# Side-chain replacements in a minibinder against a pyrophosphokinase

A leucine in a loop of the target meets both a glutamate and a methionine of the starting binder. It belongs to a site built from loops, strands and helices on 2-amino-4-hydroxy-6-hydroxymethyldihydropteridine pyrophosphokinase, a folate biosynthesis enzyme, here from Alphaproteobacteria. All structures and binding outcomes are predictions, and none has been measured.

Target sequence: MIIIAIGSNSISADYESSIEACEASIKMMLNQRITLVDKSSWYESVPVPISGQPNFINGVISINTNLKSYDLLLKLQAIETQMGRIRSIKNADRIIDLDLIAYNDEIIETDLLTLPHPRVVERAFVLLPISELIPEWRHPLTNLSINTMLERVKGQKIAKI

Starting minibinder, 63 residues: GWKKDFKEAAKAMLSGKMPKKEAEKVVEKLFKKFMGEDDAIEFIRALEKLMYEYLRLQKRLAQ

Folding the sequences together gives this model.
């Protein structure tokens, strides 16, 4: 399983909603020798405090590709940049986040790539969509089940759209 | 705290004698026992690092 997490909490001139931006990122991946296998529902969390800011929109996809894990990461970063993420600016506005969560059972810890993603166990907005899409998924390093990891983060507010 | 139980688990896991499935169960037991602790980020990082070091040890012992 190759799993990519998709997120957005801003709107640009090119997209009317965060969901539209997320869907556009998937289309851009298909132009990069990436085949979509399956896609979760979109999920939403409310900013705290409530202030009129856009909610966070999150989802996950599973994909097939002949790209190696690092080359896939570079493609994802290129799409983020094309969609308006500026990596050189601290707290820069970004339309889209694309995170490589897992590349099969690869365990990698380098300066440029960490697999499985180092924060997945902390994030209900990744784990809950994974639980929808791949309920039998186990963390490649710890072998923890998705349900076990979800128990730890069940206090995080998130809802399926 | 989790640190005392973690130290004991690490000693057992890194002894070179523990099979992988047993090591995975040790990690699961620690995770479930301490998942509600305030230092959750430090704990999770330590747990992942322990399993990573266990796997590196197993790889060396297999060579």
């Amino acid at each position: 399983m190759i799993i990519i997490a998709i997120g957005s909490n801003s709107i640009s001139a090119d997209y009317e909603s965060s969901i539209e931006a997320c869907e556009a990122s998937i289309k851009m991946m298909l132009n990069q020798r990436i085949t979509l296998v399956d896609k979760s529902s979109w999920y939403e969390s409310v900013p705290v405090p409530i202030s009129g800011q856009p909610n966070f929109i999150n989802g996950v996809i599973s994909i097939n590709t002949n790209l190696k894990s690092y080359d896939l990461l570079l493609k994802l970063q290129a799409i983020e940049t094309q969609m308006g993420r500026i990596r050189s600016i601290k707290n820069a506005d970004r339309i889209i986040d694309l995170d490589l969560i897992a590349y099969n059972d690869e365990i990698i810890e380098t300066d440029l790539l960490t697999l499985p993603h180092p924060r997945v166990v902390e994030r209900a907005f990744v784990l809950l969509p994974i639980s929808e899409l791949i309920p039998e998924w186990r963390h490649p390093l710890t072998n923890l089940s998705i349900n076990t990891m979800l128990e730890r983060v069940k206090g995080q507010k998130i809802a399926k759209i | 705290g989790w640190k005392k139980d973690f130290k004991e688990a690490a000693k057992a896991m890194l002894s070179g004698k523990m099979p992988k499935k047993e090591a995975e169960k040790v990690v699961e037991k620690l995770f479930k026992k301490f998942m509600g602790e305030d230092d959750a980020i430090e704990f999770i990082r330590a747990l992942e690092k322990l399993m990573y070091e266990y796997l590196r040890l197993q790889k060396r012992l297999a060579q």

The binder's helix 2 lies along target residues T142 to R152, while its helix 3 meets I107, V121, E122, R152 and the leucine, L141. Below, residues numbered up to 63 are the binder's, and higher numbers are the target's. Each variant is made from and compared with the baseline, the best design so far.

## 1. L55T

The consequence of L55T for complex formation is a large predicted loss. L55, in helix 3, only grazes I107 and L141, and threonine keeps no consistent contact. The shorter, more polar side chain may cover these hydrophobic residues poorly, though so faint a contact hardly explains the size of the loss.

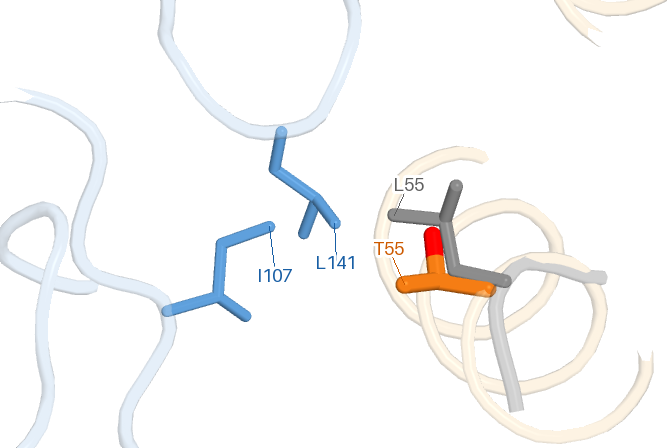
L55T beside I107 and L141, with the old side chain gray, the new one orange and target residues blue. In every panel, a dashed line is a polar contact in that particular model; the text follows the consensus of the predictions, so the two can differ.

## 2. E48P

The E48P variant will presumably bind far more weakly than the baseline. E48 rests against L141, whereas the variant cannot be placed reliably on the target. Proline lacks a backbone amide hydrogen and probably disrupts helix 3.

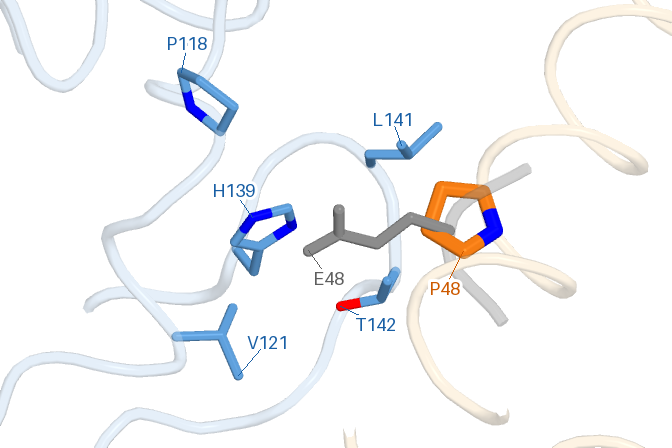
E48P laid onto the earlier design's pose, near V121, L141 and T142.

## 3. F31Y/R45F

For F31Y/R45F, the computed verdict is an impaired binder. F31, in helix 2, nestles among V121, L144, T148, M149 and R152; tyrosine loses V121 and M149, perhaps because its hydroxyl suits these nonpolar neighbours poorly. In helix 3, F45 gives up the salt bridge to E122, along with the proximity to the like-charged R119. Neither replacement is isolated here.

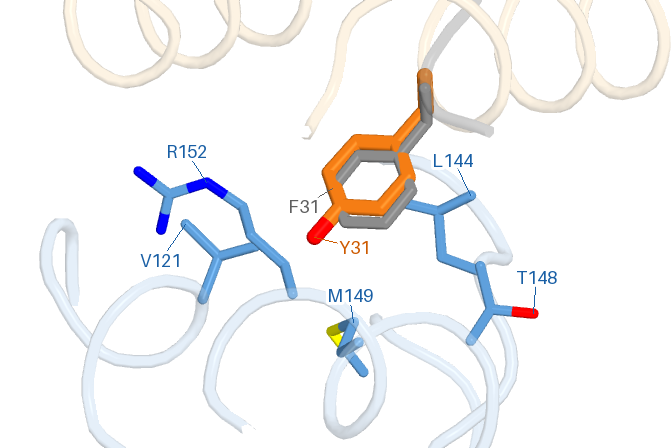
F31Y among V121, L144, T148, M149 and R152.

## 4. K32I/M51A

In comparison with the baseline, K32I/M51A shows a large loss of predicted affinity. K32 in helix 2 touches T148, and M51 in helix 3 covers L141, but the variant has no dependable pose. Alanine may be too short to reach L141, and β-branched isoleucine suits a helix less well than lysine; either could contribute.

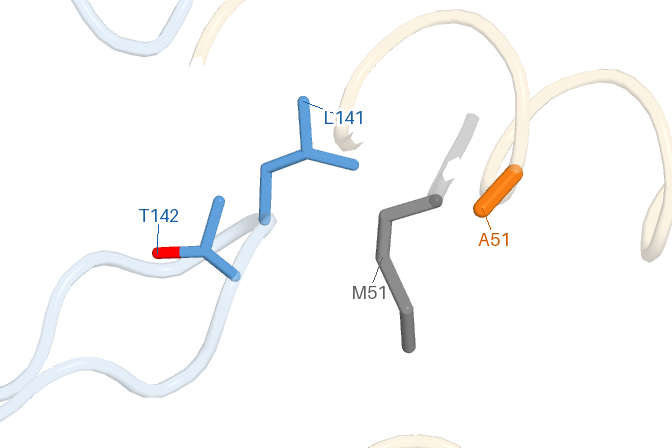
M51A laid onto the earlier design's pose, beside L141 and T142.

## 5. M35Q/I44F

Benchmarked against the baseline, M35Q/I44F ranks lower for predicted binding. M35, in the loop after helix 2, lies against E151 and R152, which the more polar glutamine only brushes. F44 in helix 3 keeps the isoleucine's contacts with V121 and R152 and adds E122.

Elsewhere, F34 gains a backbone hydrogen bond to R152, Y52 reaches L141 and L55 settles on I107. These gains may not offset the looser fit at position 35, although the phenylalanine could also be at fault.

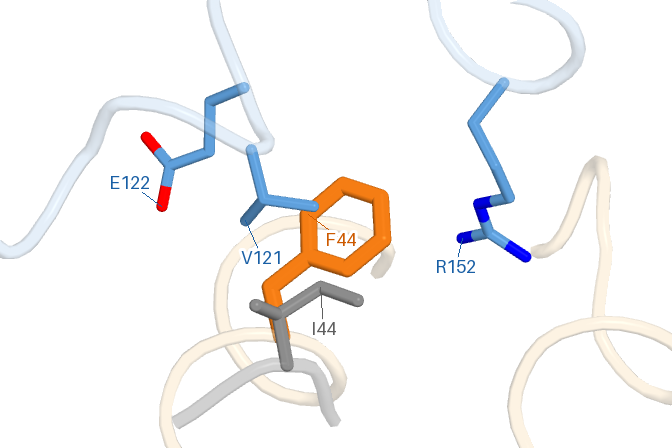
I44F beside V121, E122 and R152.

## 6. V27L

Set against the baseline, V27L is computed to be far worse. Leucine keeps the helix 2 valine's contact with T142 and adds L144. F34 gains a backbone hydrogen bond to R152, F43 meets R152 and I41 meets E122, while Y52 leaves I107. The extra bulk may shift the binder, but the contacts do not readily explain so large a loss.

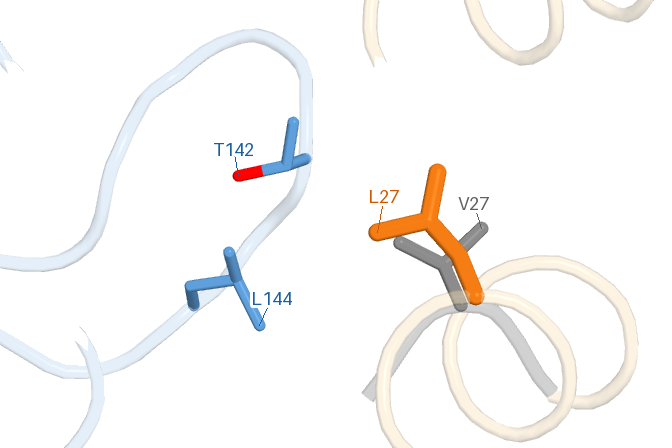
V27L beside T142 and L144.

## 7. V27S/R45W

The expected effect of V27S/R45W on complex formation is a large loss. No reliable pose emerges. Serine offers T142 less nonpolar surface than valine, and bulky tryptophan cannot form a salt bridge with E122, but their contributions cannot be separated.

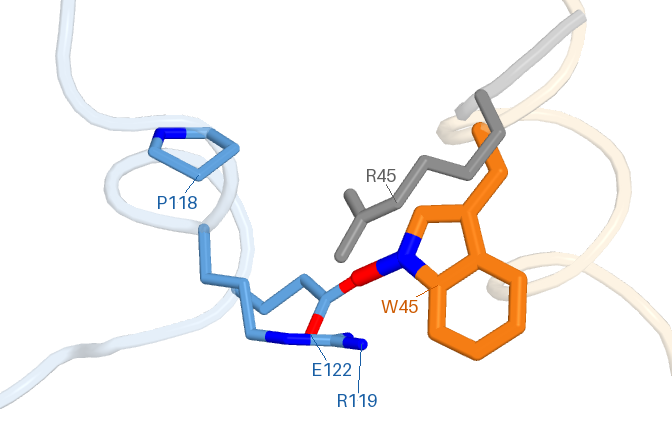
R45W near P118, R119 and E122.

## 8. M51R

The M51R variant is expected to bind much more weakly than the baseline. Methionine lies on L141, while the arginine variant finds no convincing placement. Burying a charge against this leucine is probably costly.

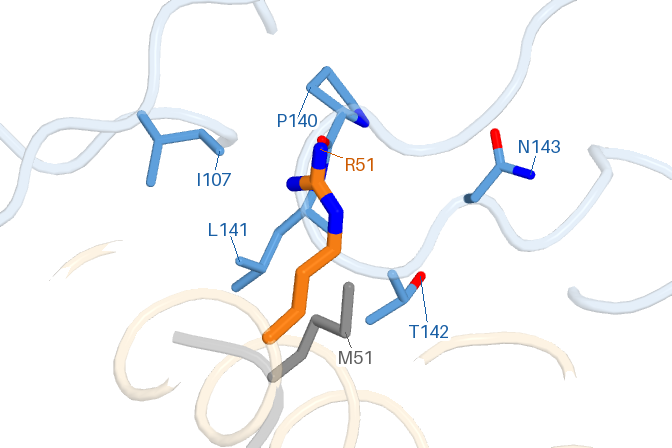
M51R laid onto the earlier design's pose, near I107, L141 and T142.

## 9. Y52R

For Y52R, the predicted verdict is an improved binder, and it becomes the baseline. The helix 3 tyrosine touches only I107. Arginine instead forms hydrogen bonds to the backbone of I108 and L115 and lies against E109 and L141. Its long, flexible chain apparently brings hydrogen-bond donors to strand carbonyls that tyrosine leaves unengaged.

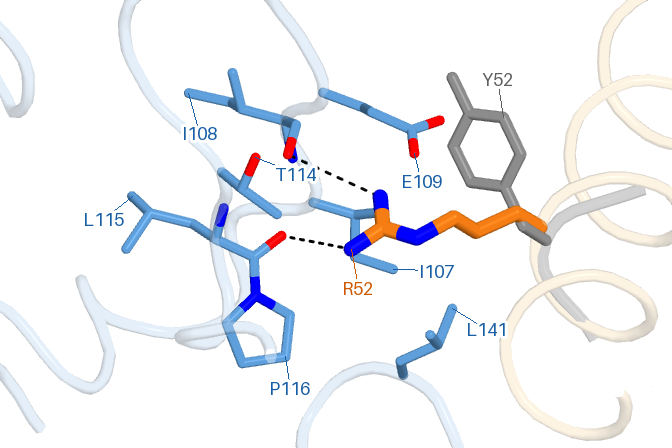
Y52R among I107, I108, E109, L115 and L141.

## 10. E24F/R52Y

Relative to the new baseline, E24F/R52Y shows a steep fall in modelled affinity. The reversion gives up the arginine's hydrogen bonds, and phenylalanine cannot reproduce the one from E24, in helix 2, to N143. The pose becomes uncertain. Since the starting design docks with Y52, F24 probably adds harm of its own.

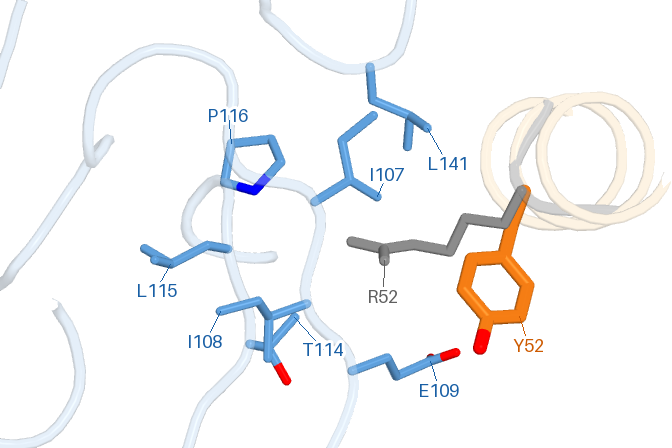
R52Y laid onto the earlier design's pose, near I108, E109, L115 and L141.

## 11. M51F/L55Y

Measured against the baseline's prediction, M51F/L55Y ranks far lower for binding. M51 covers L141, and L55 skims I107 and L141, but with aromatic rings at both positions no trustworthy pose is found. One or both rings, a helical turn apart, may crowd the leucine.

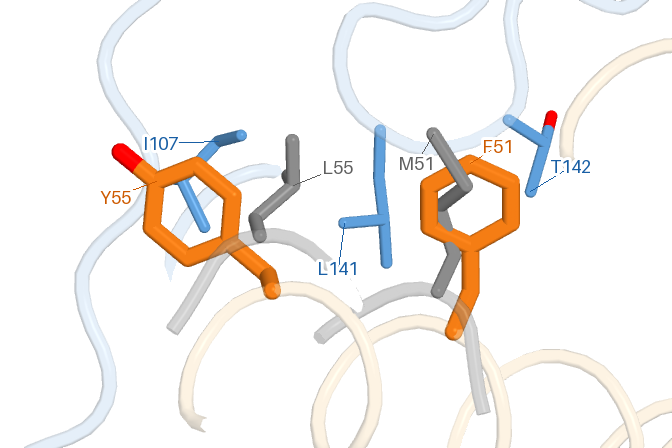
M51F/L55Y near I107, L141 and T142.

## 12. R45Y

R45Y comes out about equivalent in predicted binding and is not retained. Tyrosine loses the salt bridge to E122 and has no stable contact, while F34 gains a backbone hydrogen bond to R152 and F43 also meets that arginine. The bridge seems dispensable, or is compensated. This casts suspicion on F31Y and V27S in variants 3 and 7.

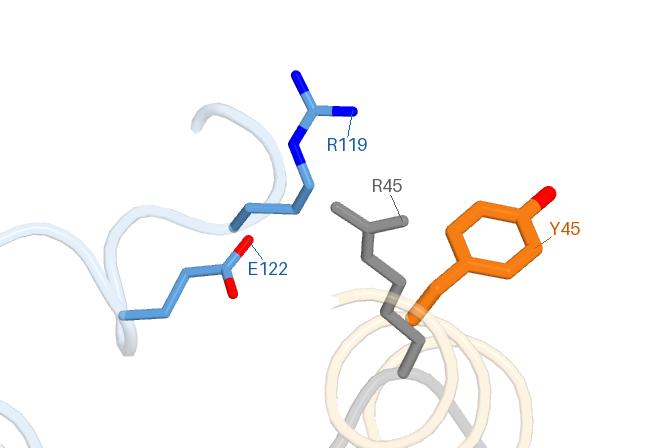
R45Y beside R119 and E122.

## 13. E24Q/V27Q

E24Q/V27Q brings a large predicted loss in complex formation. The baseline's contacts from E24 to N143 and from V27 to T142 give way to an unresolved pose. Glutamine can still form hydrogen bonds at position 24, so the longer, polar side chain at 27 is the likelier cause, though it is not isolated.

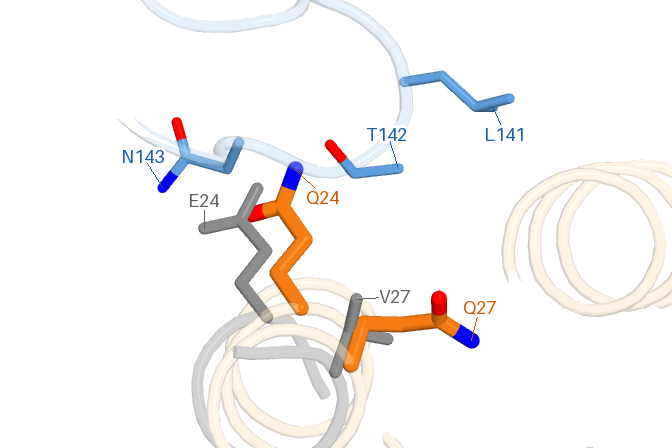
E24Q/V27Q near L141, T142 and N143.

## 14. F31L/R52P

The F31L/R52P variant will presumably bind far less well than the baseline. Its position on the target is undetermined. Leucine would fill less of the space around V121, L144 and M149, while proline removes the hydrogen bonds to I108 and L115 and may kink helix 3. Either could suffice.

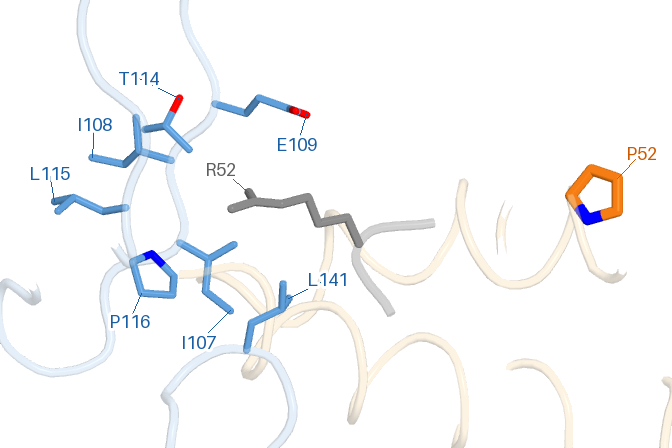
R52P laid onto the earlier design's pose, near I108, E109 and L115.

## 15. G36F

G36F is judged an improved binder in the prediction and is carried forward. The loop glycine has no lasting contact, whereas phenylalanine rests on E151 and R152, as M35 does. The ring plausibly covers the aliphatic parts of these charged side chains, and a cation–π interaction is possible.

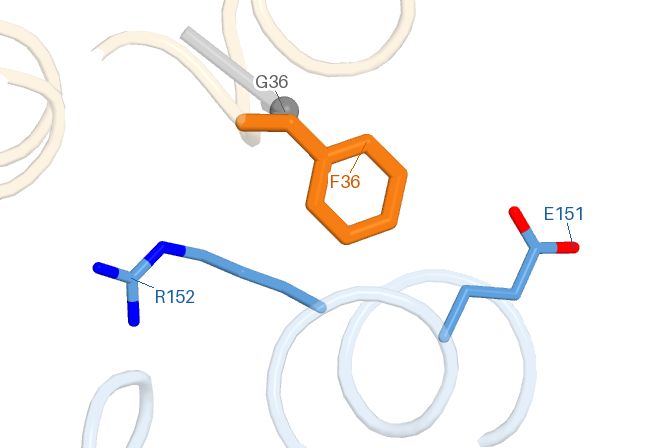
G36F beside E151 and R152.

## 16. E24H/E48M

Compared with the baseline, E24H/E48M gains predicted affinity, and both replacements are kept. H24 trades the hydrogen bond to N143 for one to the L141 backbone and lies against T142 and N143. M48 extends the glutamate's contact with L141 to V121 and T142, plausibly because an uncharged chain suits this largely nonpolar patch. R45 also settles against R119, and L55 against I107. Credit cannot be assigned to either replacement alone.

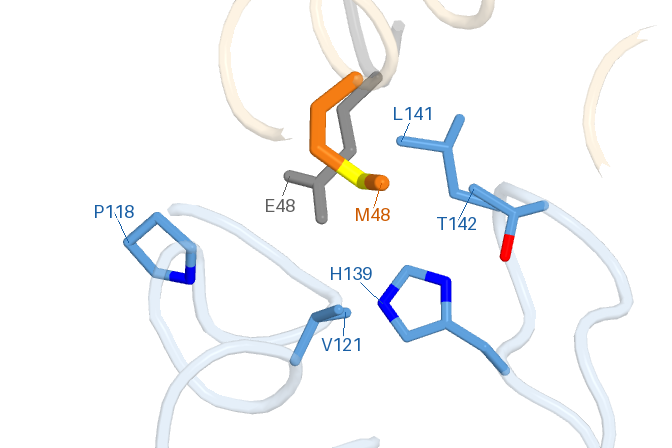
E48M among V121, H139, L141 and T142.

## 17. R45Q

Benchmarked against the baseline, R45Q ranks about equally for computed binding and is not adopted. Glutamine only skims E122, losing the salt bridge and the contact with R119, and M48 parts from T142. Relief of repulsion from R119 may offset these losses; as with R45Y, the bridge appears inessential.

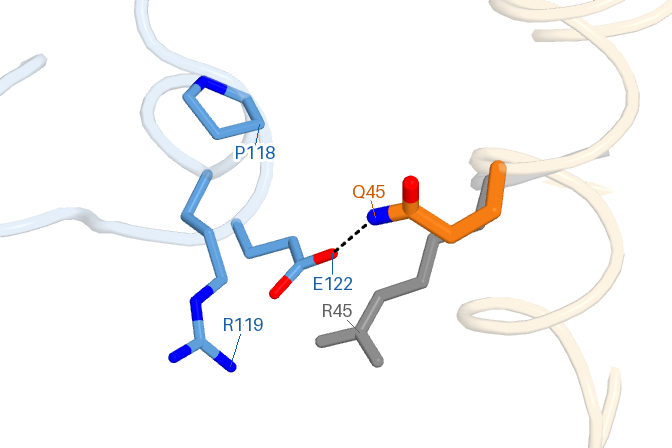
R45Q near P118, R119 and E122.

## 18. A40P

Against the baseline, A40P is predicted to be much worse. Proline presses on R152, which the helix 3 alanine only grazes. However, I44 leaves R152, R45 leaves R119, and R52 loses its hydrogen bond to I108. Losses spread so widely suggest that proline distorts or tilts the helix.

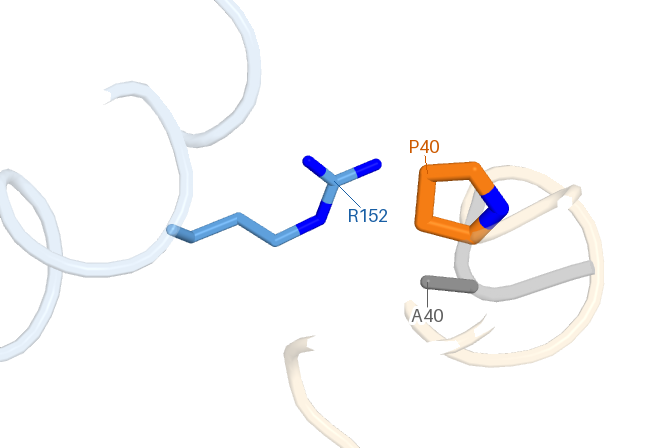
A40P beside R152.

## Requirements of the site

The best design carries E24H/G36F/E48M/Y52R. It is predicted to bind far better than the start, through a confidently modelled interface.

Final sequence: GWKKDFKEAAKAMLSGKMPKKEAHKVVEKLFKKFMFEDDAIEFIRALMKLMREYLRLQKRLAQ

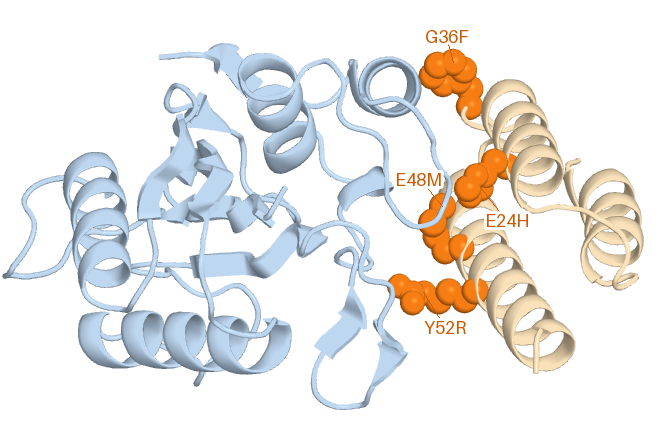
The final complex, with the target pale blue, the binder pale orange and side chains that differ from the start as orange spheres.

The predictions favor a close nonpolar fit around the target's L141, T142 and V121: valine at binder position 27, methionines at 48 and 51, and I44 alongside. F31 fills the space beside L144, T148 and M149, and L55 covers I107. M35 and an aromatic ring at 36 lie over E151 and R152.

Among polar contacts, they favor hydrogen bonds to the target's backbone, from R52 to I108 and L115 and from H24 to L141, although H24 is assessed only together with M48. Position 45 tolerates tyrosine or glutamine despite losing its salt bridge.

They disfavor proline in helix 3, arginine at 51, threonine at 55 and even the modest enlargement of V27 to leucine. Other replacements at 27, 31, 35, 44 and 51 lose ground only in pairs, so the evidence against each is less direct.